A proline projects from the N-terminal segment of the putative YdaS/YdaT antitoxin from Giesbergeria, between two isoleucines and just ahead of a helix. This segment and the neighbouring surface formed the site for a nanobody binder.

Target sequence: MNPIPIEARRELAKKSGIGDDYLYQVLTRRKPASLELCINLERESQRAITCEDLRPDIDWAYLRGTAKATTTEQGAGHA

Starting nanobody, numbered sequentially along the chain: QVQLQESGGGLVQPGGSLRLSCAASGRISSTDPMSWFRQAPGKEREFVAVALWGGDRTFYADSVQGRFTVSRDDAKNTVYLQMNSLKPEDTAVYYCAITVDYSPDEDYYYWGQGTQVTVSS

Structure prediction before any mutation:
Amino acid sequence: MNPIPIEARRELAKKSGIGDDYLYQVLTRRKPASLELCINLERESQRAITCEDLRPDIDWAYLRGTAKATTTEQGAGHA
Amino acid sequence: QVQLQESGGGLVQPGGSLRLSCAASGRISSTDPMSWFRQAPGKEREFVAVALWGGDRTFYADSVQGRFTVSRDDAKNTVYLQMNSLKPEDTAVYYCAITVDYSPDEDYYYWGQGTQVTVSS
């Protein structure tokens, strides 16, 4: 994912209780985020950074209860 | 290249509201973060809010969270700051900025000229 502006990153790092350099490495995928960190970063960033951004390999939609019941819902191609 | 012009500042009573606008001219991308900063007399410029990539991703300093809302209208190249429940400590010059480059230690910005907000009885 793209990094965020340095002042926002520093504020988020402070709110999250982690180092600013460490947060930069997590946001740029130089270091993996733990699942607990993903949740904390989403909370402390007011959802500007989401768990899906940090760990796209996890089925967050299932965990949130927002996974679609089926994937056949799309524009009706029956016109 | 990019020019930013803030407007909407003024004098308001505590508890009041103001809406700041920042119009950008020149080439900008919808993925370039647009931010608000403020500087009170005798203090360093501080971060207020940012509209990140995608337009609907916003982040606020603790001192303004819940009271200020940043939004952007990409069709107009404009970012807004809706300021509600204003307090005397919100008195500052408010600057719009657009982030055009990043590093671990510093970013590059285009800055506006600033607009004065004064919250006083």
């Amino acid at each position: 994912m793209n990094p965020i502006p340095i002042e926002a990153r520093r504020e988020l790092a402070k709110k999250s209780g982690i180092g600013d350099d460490y947060l930069y490495q997590v946001l740029t995928r130089r270091k993996p985020a733990s699942l607990e960190l993903c949740i904390n970063l989403e909370r402390e960033s007011q959802r500007a950074i989401t768990c899906e951004d940090l760990r796209p390999d996890i089925d967050w939609a299932y965990l949130r209860g927002t996974a679609k019941a089926t994937t056949t819902e799309q524009g009706a191609g029956h016109a | 290249q990019v020019q930013l012009q803030e407007s909407g500042g003024g004098l308001v009573q505590p508890g009041g509201s103001l809406r700041l606008s920042c119009a950008a001219s020149g080439r900008i991308s919808s993925t370039d973060p647009m931010s608000w900063f403020r500087q009170a007399p005798g203090k360093e410029r501080e971060f207020v809010a940012v509209a990140l990539w995608g337009g609907d991703r916003t982040f606020y300093a603790d001192s303004v969270q819940g009271r200020f809302t940043v939004s952007r209208d990409d069709a107009k190249n404009t970012v807004y700051l809706q300021m509600n429940s204003l307090k005397p400590e919100d008195t500052a010059v408010y600057y719009c900025a657009i982030t055009v480059d990043y590093s671990p230690d510093e970013d590059y910005y285009y800055w506006g000229q600033g607009t004065q907000v004064t919250v006083s009885s």

All structures were modelled, and each effect on binding was a computational judgement of the interface, not a measurement. Each candidate carried two binder swaps and was compared with the template, the best design up to that point.

## T58Y and D107N

Binder Thr58 (CDR2) grazed target Ser45, Gln46 and Ala48. Asp107 (CDR3) lay against target Pro5 and Ile6, hydrogen-bonding to the Ile6 backbone near Glu7. The candidate was predicted to bind better and became the template. Tyr58 remained peripheral, while Asn107 kept the packing and bond, probably with less repulsion from Glu7.

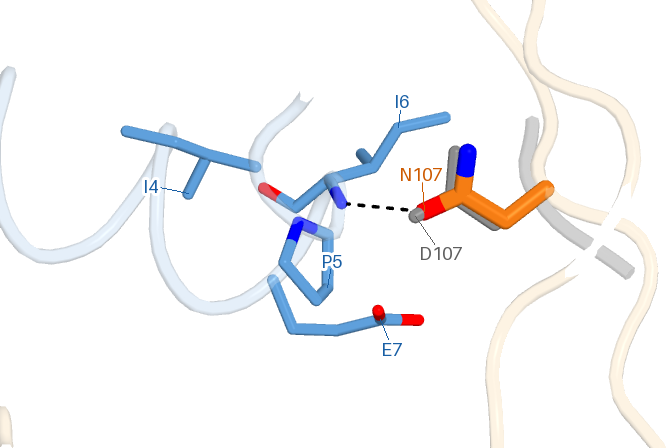
D107N beside target Pro5, Ile6 and Glu7, with the old side chain gray, the new one orange and target residues blue. In every panel, a dashed line is a polar contact in that particular model; only those that persist from model to model count as bonds in the text.

## T99P and N107Y

In CDR3, Thr99 brushed target Pro5, and Asn107 bonded to the Ile6 backbone. Predicted affinity decreased. Pro99 made no steady contact, and Tyr107 bonded to the target's Ile4 backbone instead, so losing the Ile6 bond may have mattered.

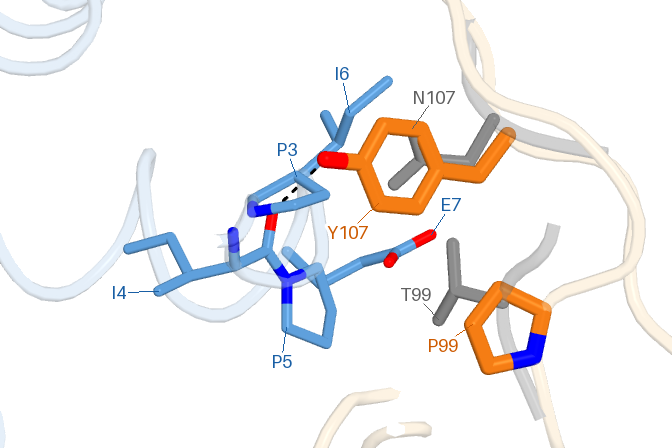
N107Y and T99P with target Pro3 through Glu7.

## P104Q and Y109H

In CDR3, Pro104 touched target Tyr24 and bonded through its backbone to Arg9, while Tyr109 hydrogen-bonded to Glu7. These swaps were predicted to stabilize the complex and were carried forward. Gln104 added a hydrogen bond to target Asp21, His109 kept the Glu7 bond, and binder Phe47 reached target Glu11. Either addition could have helped.

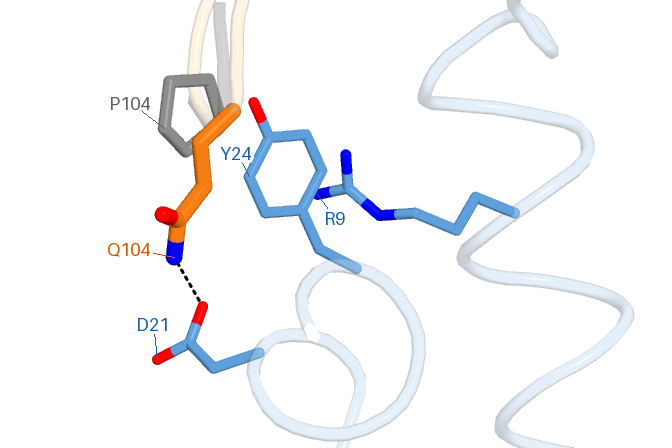
P104Q with target Arg9, Asp21 and Tyr24.

## S35K and L52W

Binder Ser35 (CDR1) skimmed target Pro5, and Leu52 (CDR2) rested on Ile4. The pair was predicted to be very harmful. No reliable pose emerged; the larger side chains may have crowded the target's N-terminal segment.

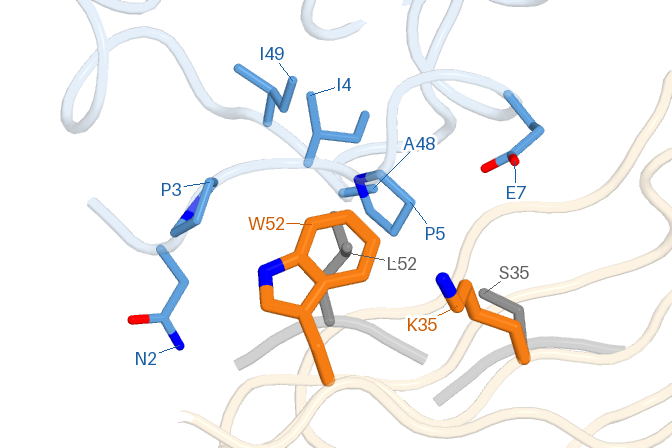
L52W and S35K with target Ile4, Pro5 and Glu7.

## L52V and F59P

Binder Leu52 contacted target Ile4, while Phe59 (CDR2) covered Ala8, Glu11, Leu12, Lys15 and Ser45. Predicted affinity fell sharply. The model could not place the binder confidently, perhaps because valine lacked reach or proline distorted the binder's strand.

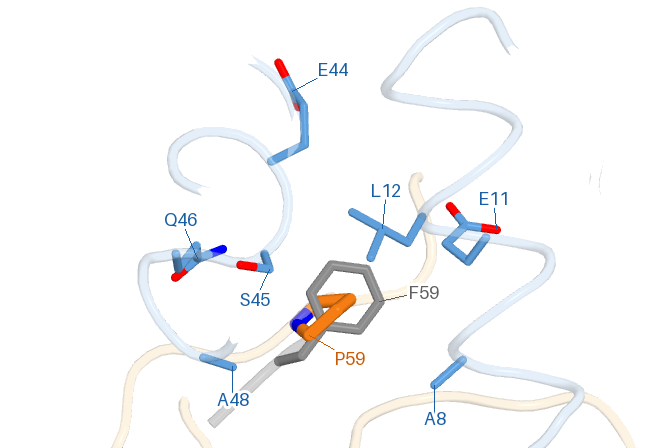
F59P with target Ala8, Glu11, Leu12 and Ser45.

## T31M and D105M

Binder Thr31 (CDR1) grazed target Asn2, and Asp105 (CDR3) sat near the similarly charged Asp21. The swaps were predicted to be harmless but not helpful, and the template stayed. Met105 leaned on target Tyr24, but binder Gln104 lost its Asp21 bond, possibly offsetting the gain.

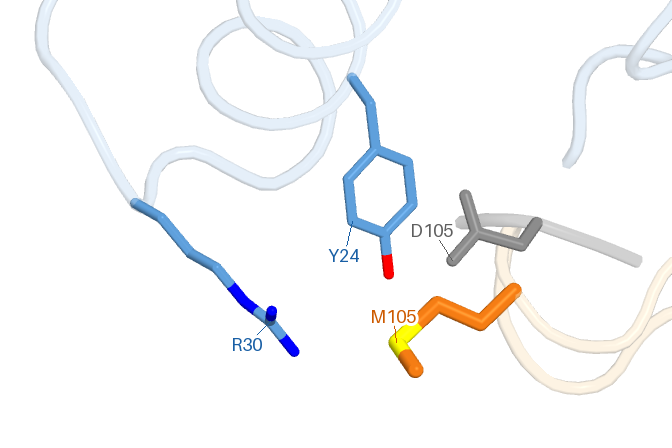
D105M with target Tyr24 and Arg30, the old binder laid onto the new pose.

## Y58S and H109Y

Binder Tyr58 lightly touched target Ser45, Gln46 and Ala48, and His109 bonded to Glu7. The candidate was predicted to bind much worse. Tyr109 retained that bond and Ser58 stayed peripheral, though binder Phe47 left target Glu11. These small changes did not explain so large a loss.

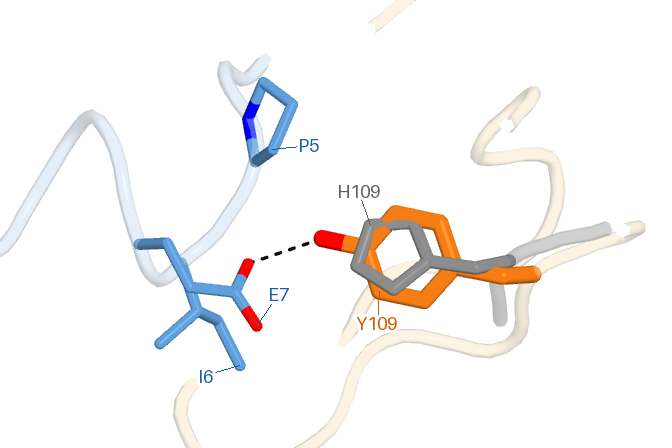
H109Y with target Pro5, Ile6 and Glu7.

## P33L and F59Y

Binder Pro33 (CDR1) sat against target Pro5, and Phe59 covered the patch around Ala8. This pair was expected to reduce affinity. Leu33 shifted to target Ile4. Tyr59 hydrogen-bonded to Glu11 and Lys15, but binder Tyr60 and Gln65 lost their Lys15 bonds, suggesting that the hydroxyl displaced existing partners.

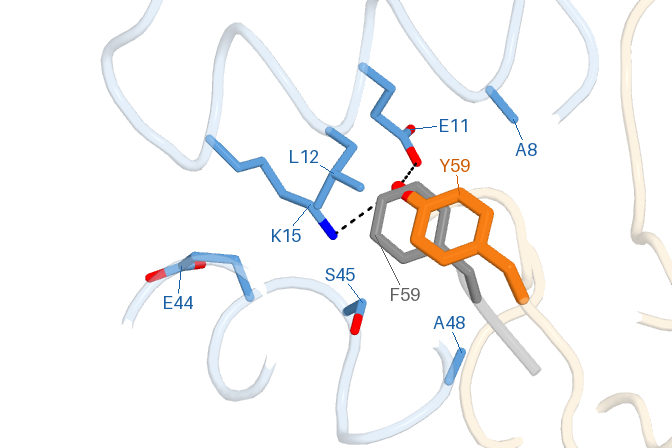
F59Y with target Ala8, Glu11, Leu12 and Lys15.

## S35Y and R57F

Binder Ser35 lay at the edge of target Pro5. Arg57 (CDR2) bonded to the target's Ala48 backbone and formed a salt bridge with Asp53. The swaps were predicted to destabilize the complex severely. No dependable pose remained. Phenylalanine could make neither polar interaction, although a bulky Tyr35 may also have interfered.

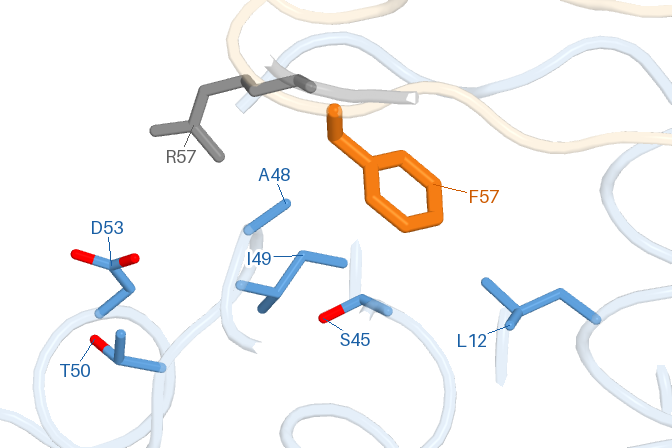
R57F with target Ala48, Ile49 and Asp53.

## Y102L and S103T

In CDR3, Tyr102 rested on target Pro3, and Ser103 brushed Ile6, Arg9 and Tyr24. Predicted affinity was essentially unchanged, and neither swap was kept. Leu102 spread across target Pro3, Ile4 and Pro5, but binder Tyr60 lost its Lys15 bond. The aromatic ring appeared dispensable.

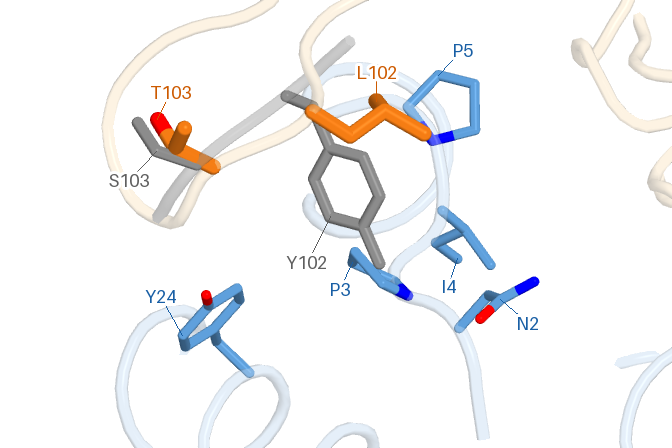
Y102L and S103T with target Pro3, Ile4, Pro5 and Tyr24.

## V50I and Y102H

Binder Val50 (CDR2) contacted target Pro5, and Tyr102 contacted Pro3. A large drop in affinity was predicted. Ile50 moved to target Ile4, His102 had no steady partner, binder Pro33 left Pro5, and binder Arg57 lost its Ala48 backbone bond. The extra bulk at 50 may have unseated the target.

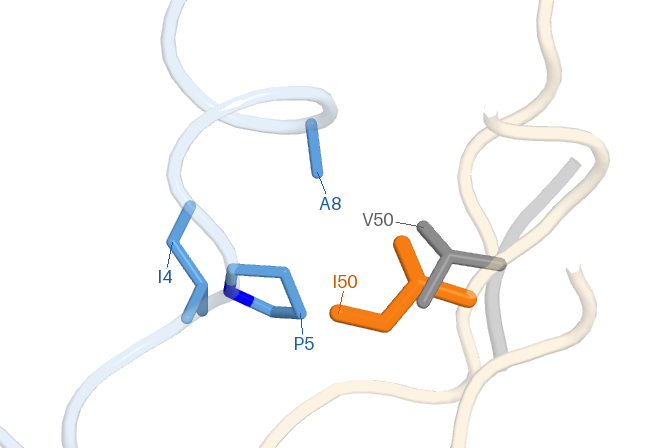
V50I with target Ile4, Pro5 and Ala8.

## F59D and S103R

Binder Phe59 lay over target Ala8, Glu11 and Leu12, while Ser103 sat loosely by Arg9. The candidate was predicted to bind far worse. Its pose was uncertain, but each swap plausibly introduced repulsion, Asp59 with target Glu11 and Arg103 with target Arg9.

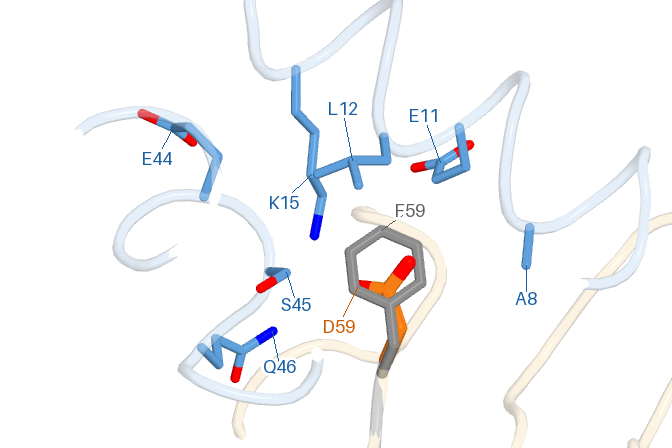
F59D with target Ala8, Glu11 and Leu12, the variant laid onto the earlier design's pose.

## Y102L and S103G

Binder Tyr102 still touched target Pro3, and Ser103 skirted Ile6, Arg9 and Tyr24. Predicted affinity increased, making this the template. Neither new residue held a steady contact. Binder Gln104 let go of the target, while Asp105 formed a salt bridge with target Arg9, and binder Pro33 and Asp101 reached Pro3. Because Leu102 had been neutral alongside Thr103, glycine made the difference, probably by letting CDR3 rearrange.

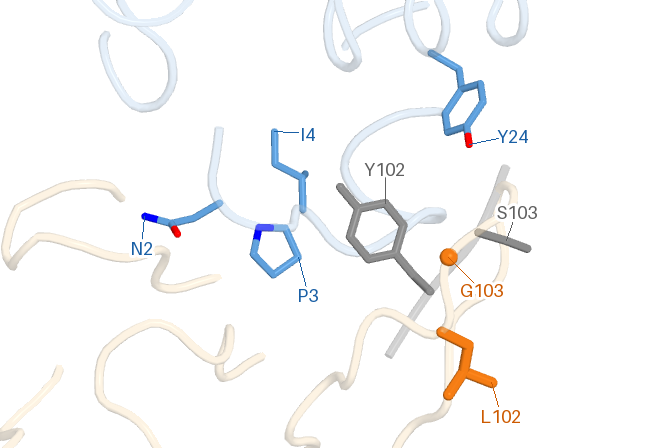
Y102L and S103G with target Pro3, Ile4 and Tyr24.

## F59Y and D105V

Binder Phe59 covered the target's Ala8 patch, and Asp105 now engaged Arg9 and Tyr24. The pair was predicted to be harmful. Val105 lost those contacts, a likely cost. Tyr59 again bonded to target Glu11 and Lys15, while binder Tyr60 and Asp62 lost their backbone bonds to Lys15 and Glu11, respectively.

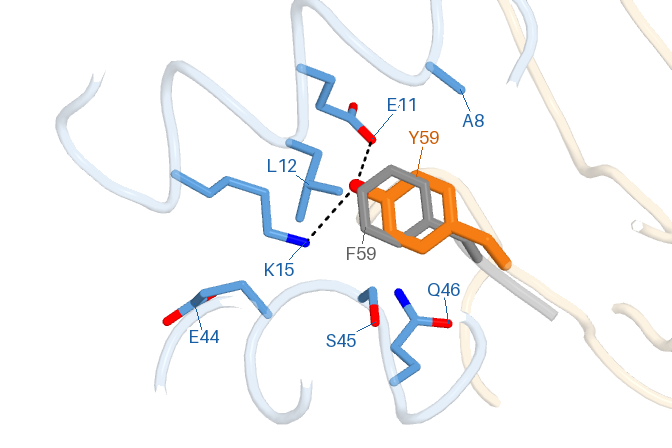
F59Y with target Ala8, Glu11, Lys15 and Gln46.

## L52T and N107V

Binder Leu52 rested on target Ile4, and Asn107 bonded to the Ile6 backbone. These swaps were expected to reduce affinity greatly. Thr52 only grazed Ile4, Val107 moved to target Pro3 without the bond, and binder Pro33 and Val50 left Pro5. The hold on the N-terminal segment had apparently loosened.

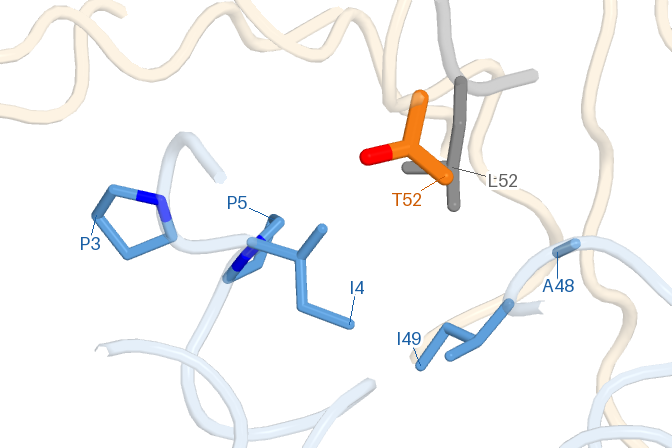
L52T with target Ile4, Pro5 and Ala48.

## T31P and Y58W

Binder Thr31 now lay against target Asn2, while Tyr58 skimmed Ser45, Gln46 and Ala48. The candidate was predicted to bind worse. Trp58 stayed peripheral, Pro31 only brushed target Pro3, and binder Trp53 lost target Met1 and Ile4. Proline may have reshaped CDR1 and disturbed its neighbours.

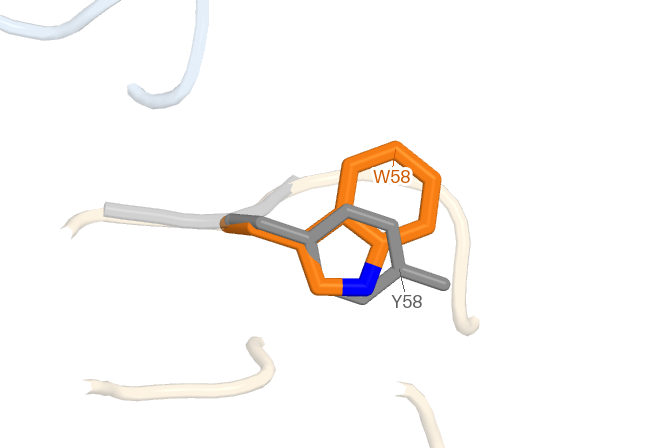
Y58W, with no target residue close enough to be drawn.

## F59I and N107Q

Binder Phe59 spanned target Ala8, Glu11, Leu12, Lys15 and Ser45, and Asn107 bonded to the Ile6 backbone. The swaps were expected to enhance affinity and were kept. Ile59 settled on target Ala8 and Ala48, a smaller, nonpolar footprint. Gln107 packed against Pro5 and Ile6 and bonded to both the Ile4 and Ile6 backbones, probably owing to its longer reach.

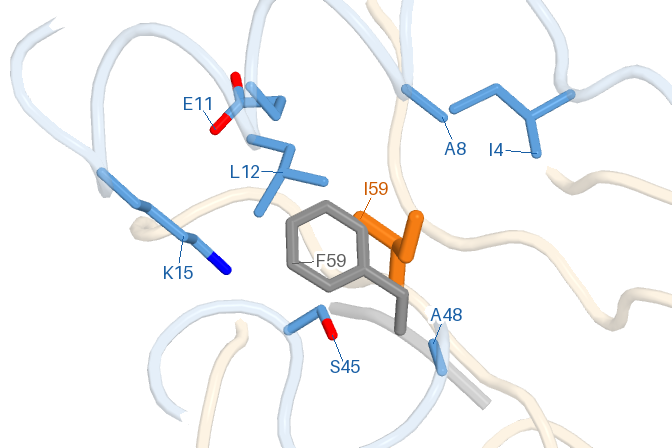
F59I with target Ala8, Leu12 and Ala48.

## What the target favored

That candidate was the best overall. It carried T58Y, F59I, Y102L, S103G, P104Q, D107Q and Y109H, had a confidently modelled interface, and was predicted to bind far better than the start.

Final sequence: QVQLQESGGGLVQPGGSLRLSCAASGRISSTDPMSWFRQAPGKEREFVAVALWGGDRYIYADSVQGRFTVSRDDAKNTVYLQMNSLKPEDTAVYYCAITVDLGQDEQYHYWGQGTQVTVSS

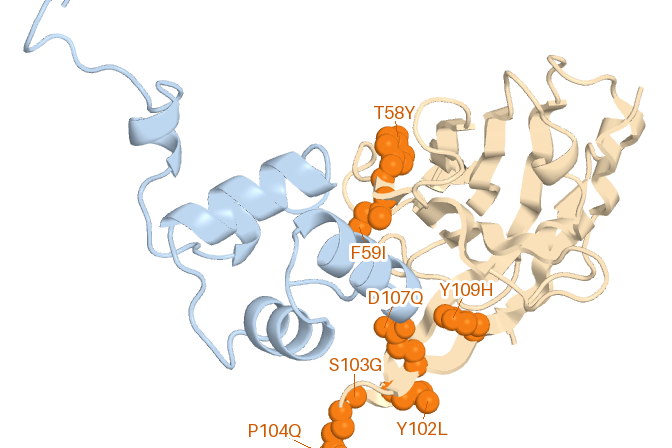
The final complex, with the target pale blue, the binder pale orange and side chains differing from the start as orange spheres.

Because swaps came in pairs, most preferences remained inferences. The predictions favored a close, largely nonpolar fit around the target's N-terminal segment, with binder Pro33 and Val50 on Pro5 and Leu52 and Trp53 on Ile4. They also favored a neutral amide at binder position 107 to bond the exposed backbone, a hydrophobic residue at 59 over target Ala8, and flexible glycine at 103. Polar partners completed the interface: binder Arg57 with target Asp53, Asp105 with Arg9, His109 with Glu7, and Asp62 and Gln65 with Lys15.

The changes to avoid, on these predictions, were added bulk at binder positions 35 and 50, replacement of Leu52 or Arg57, proline, aspartate or tyrosine at 59, and side chains at 107 that gave up the bond to the target's Ile6 backbone.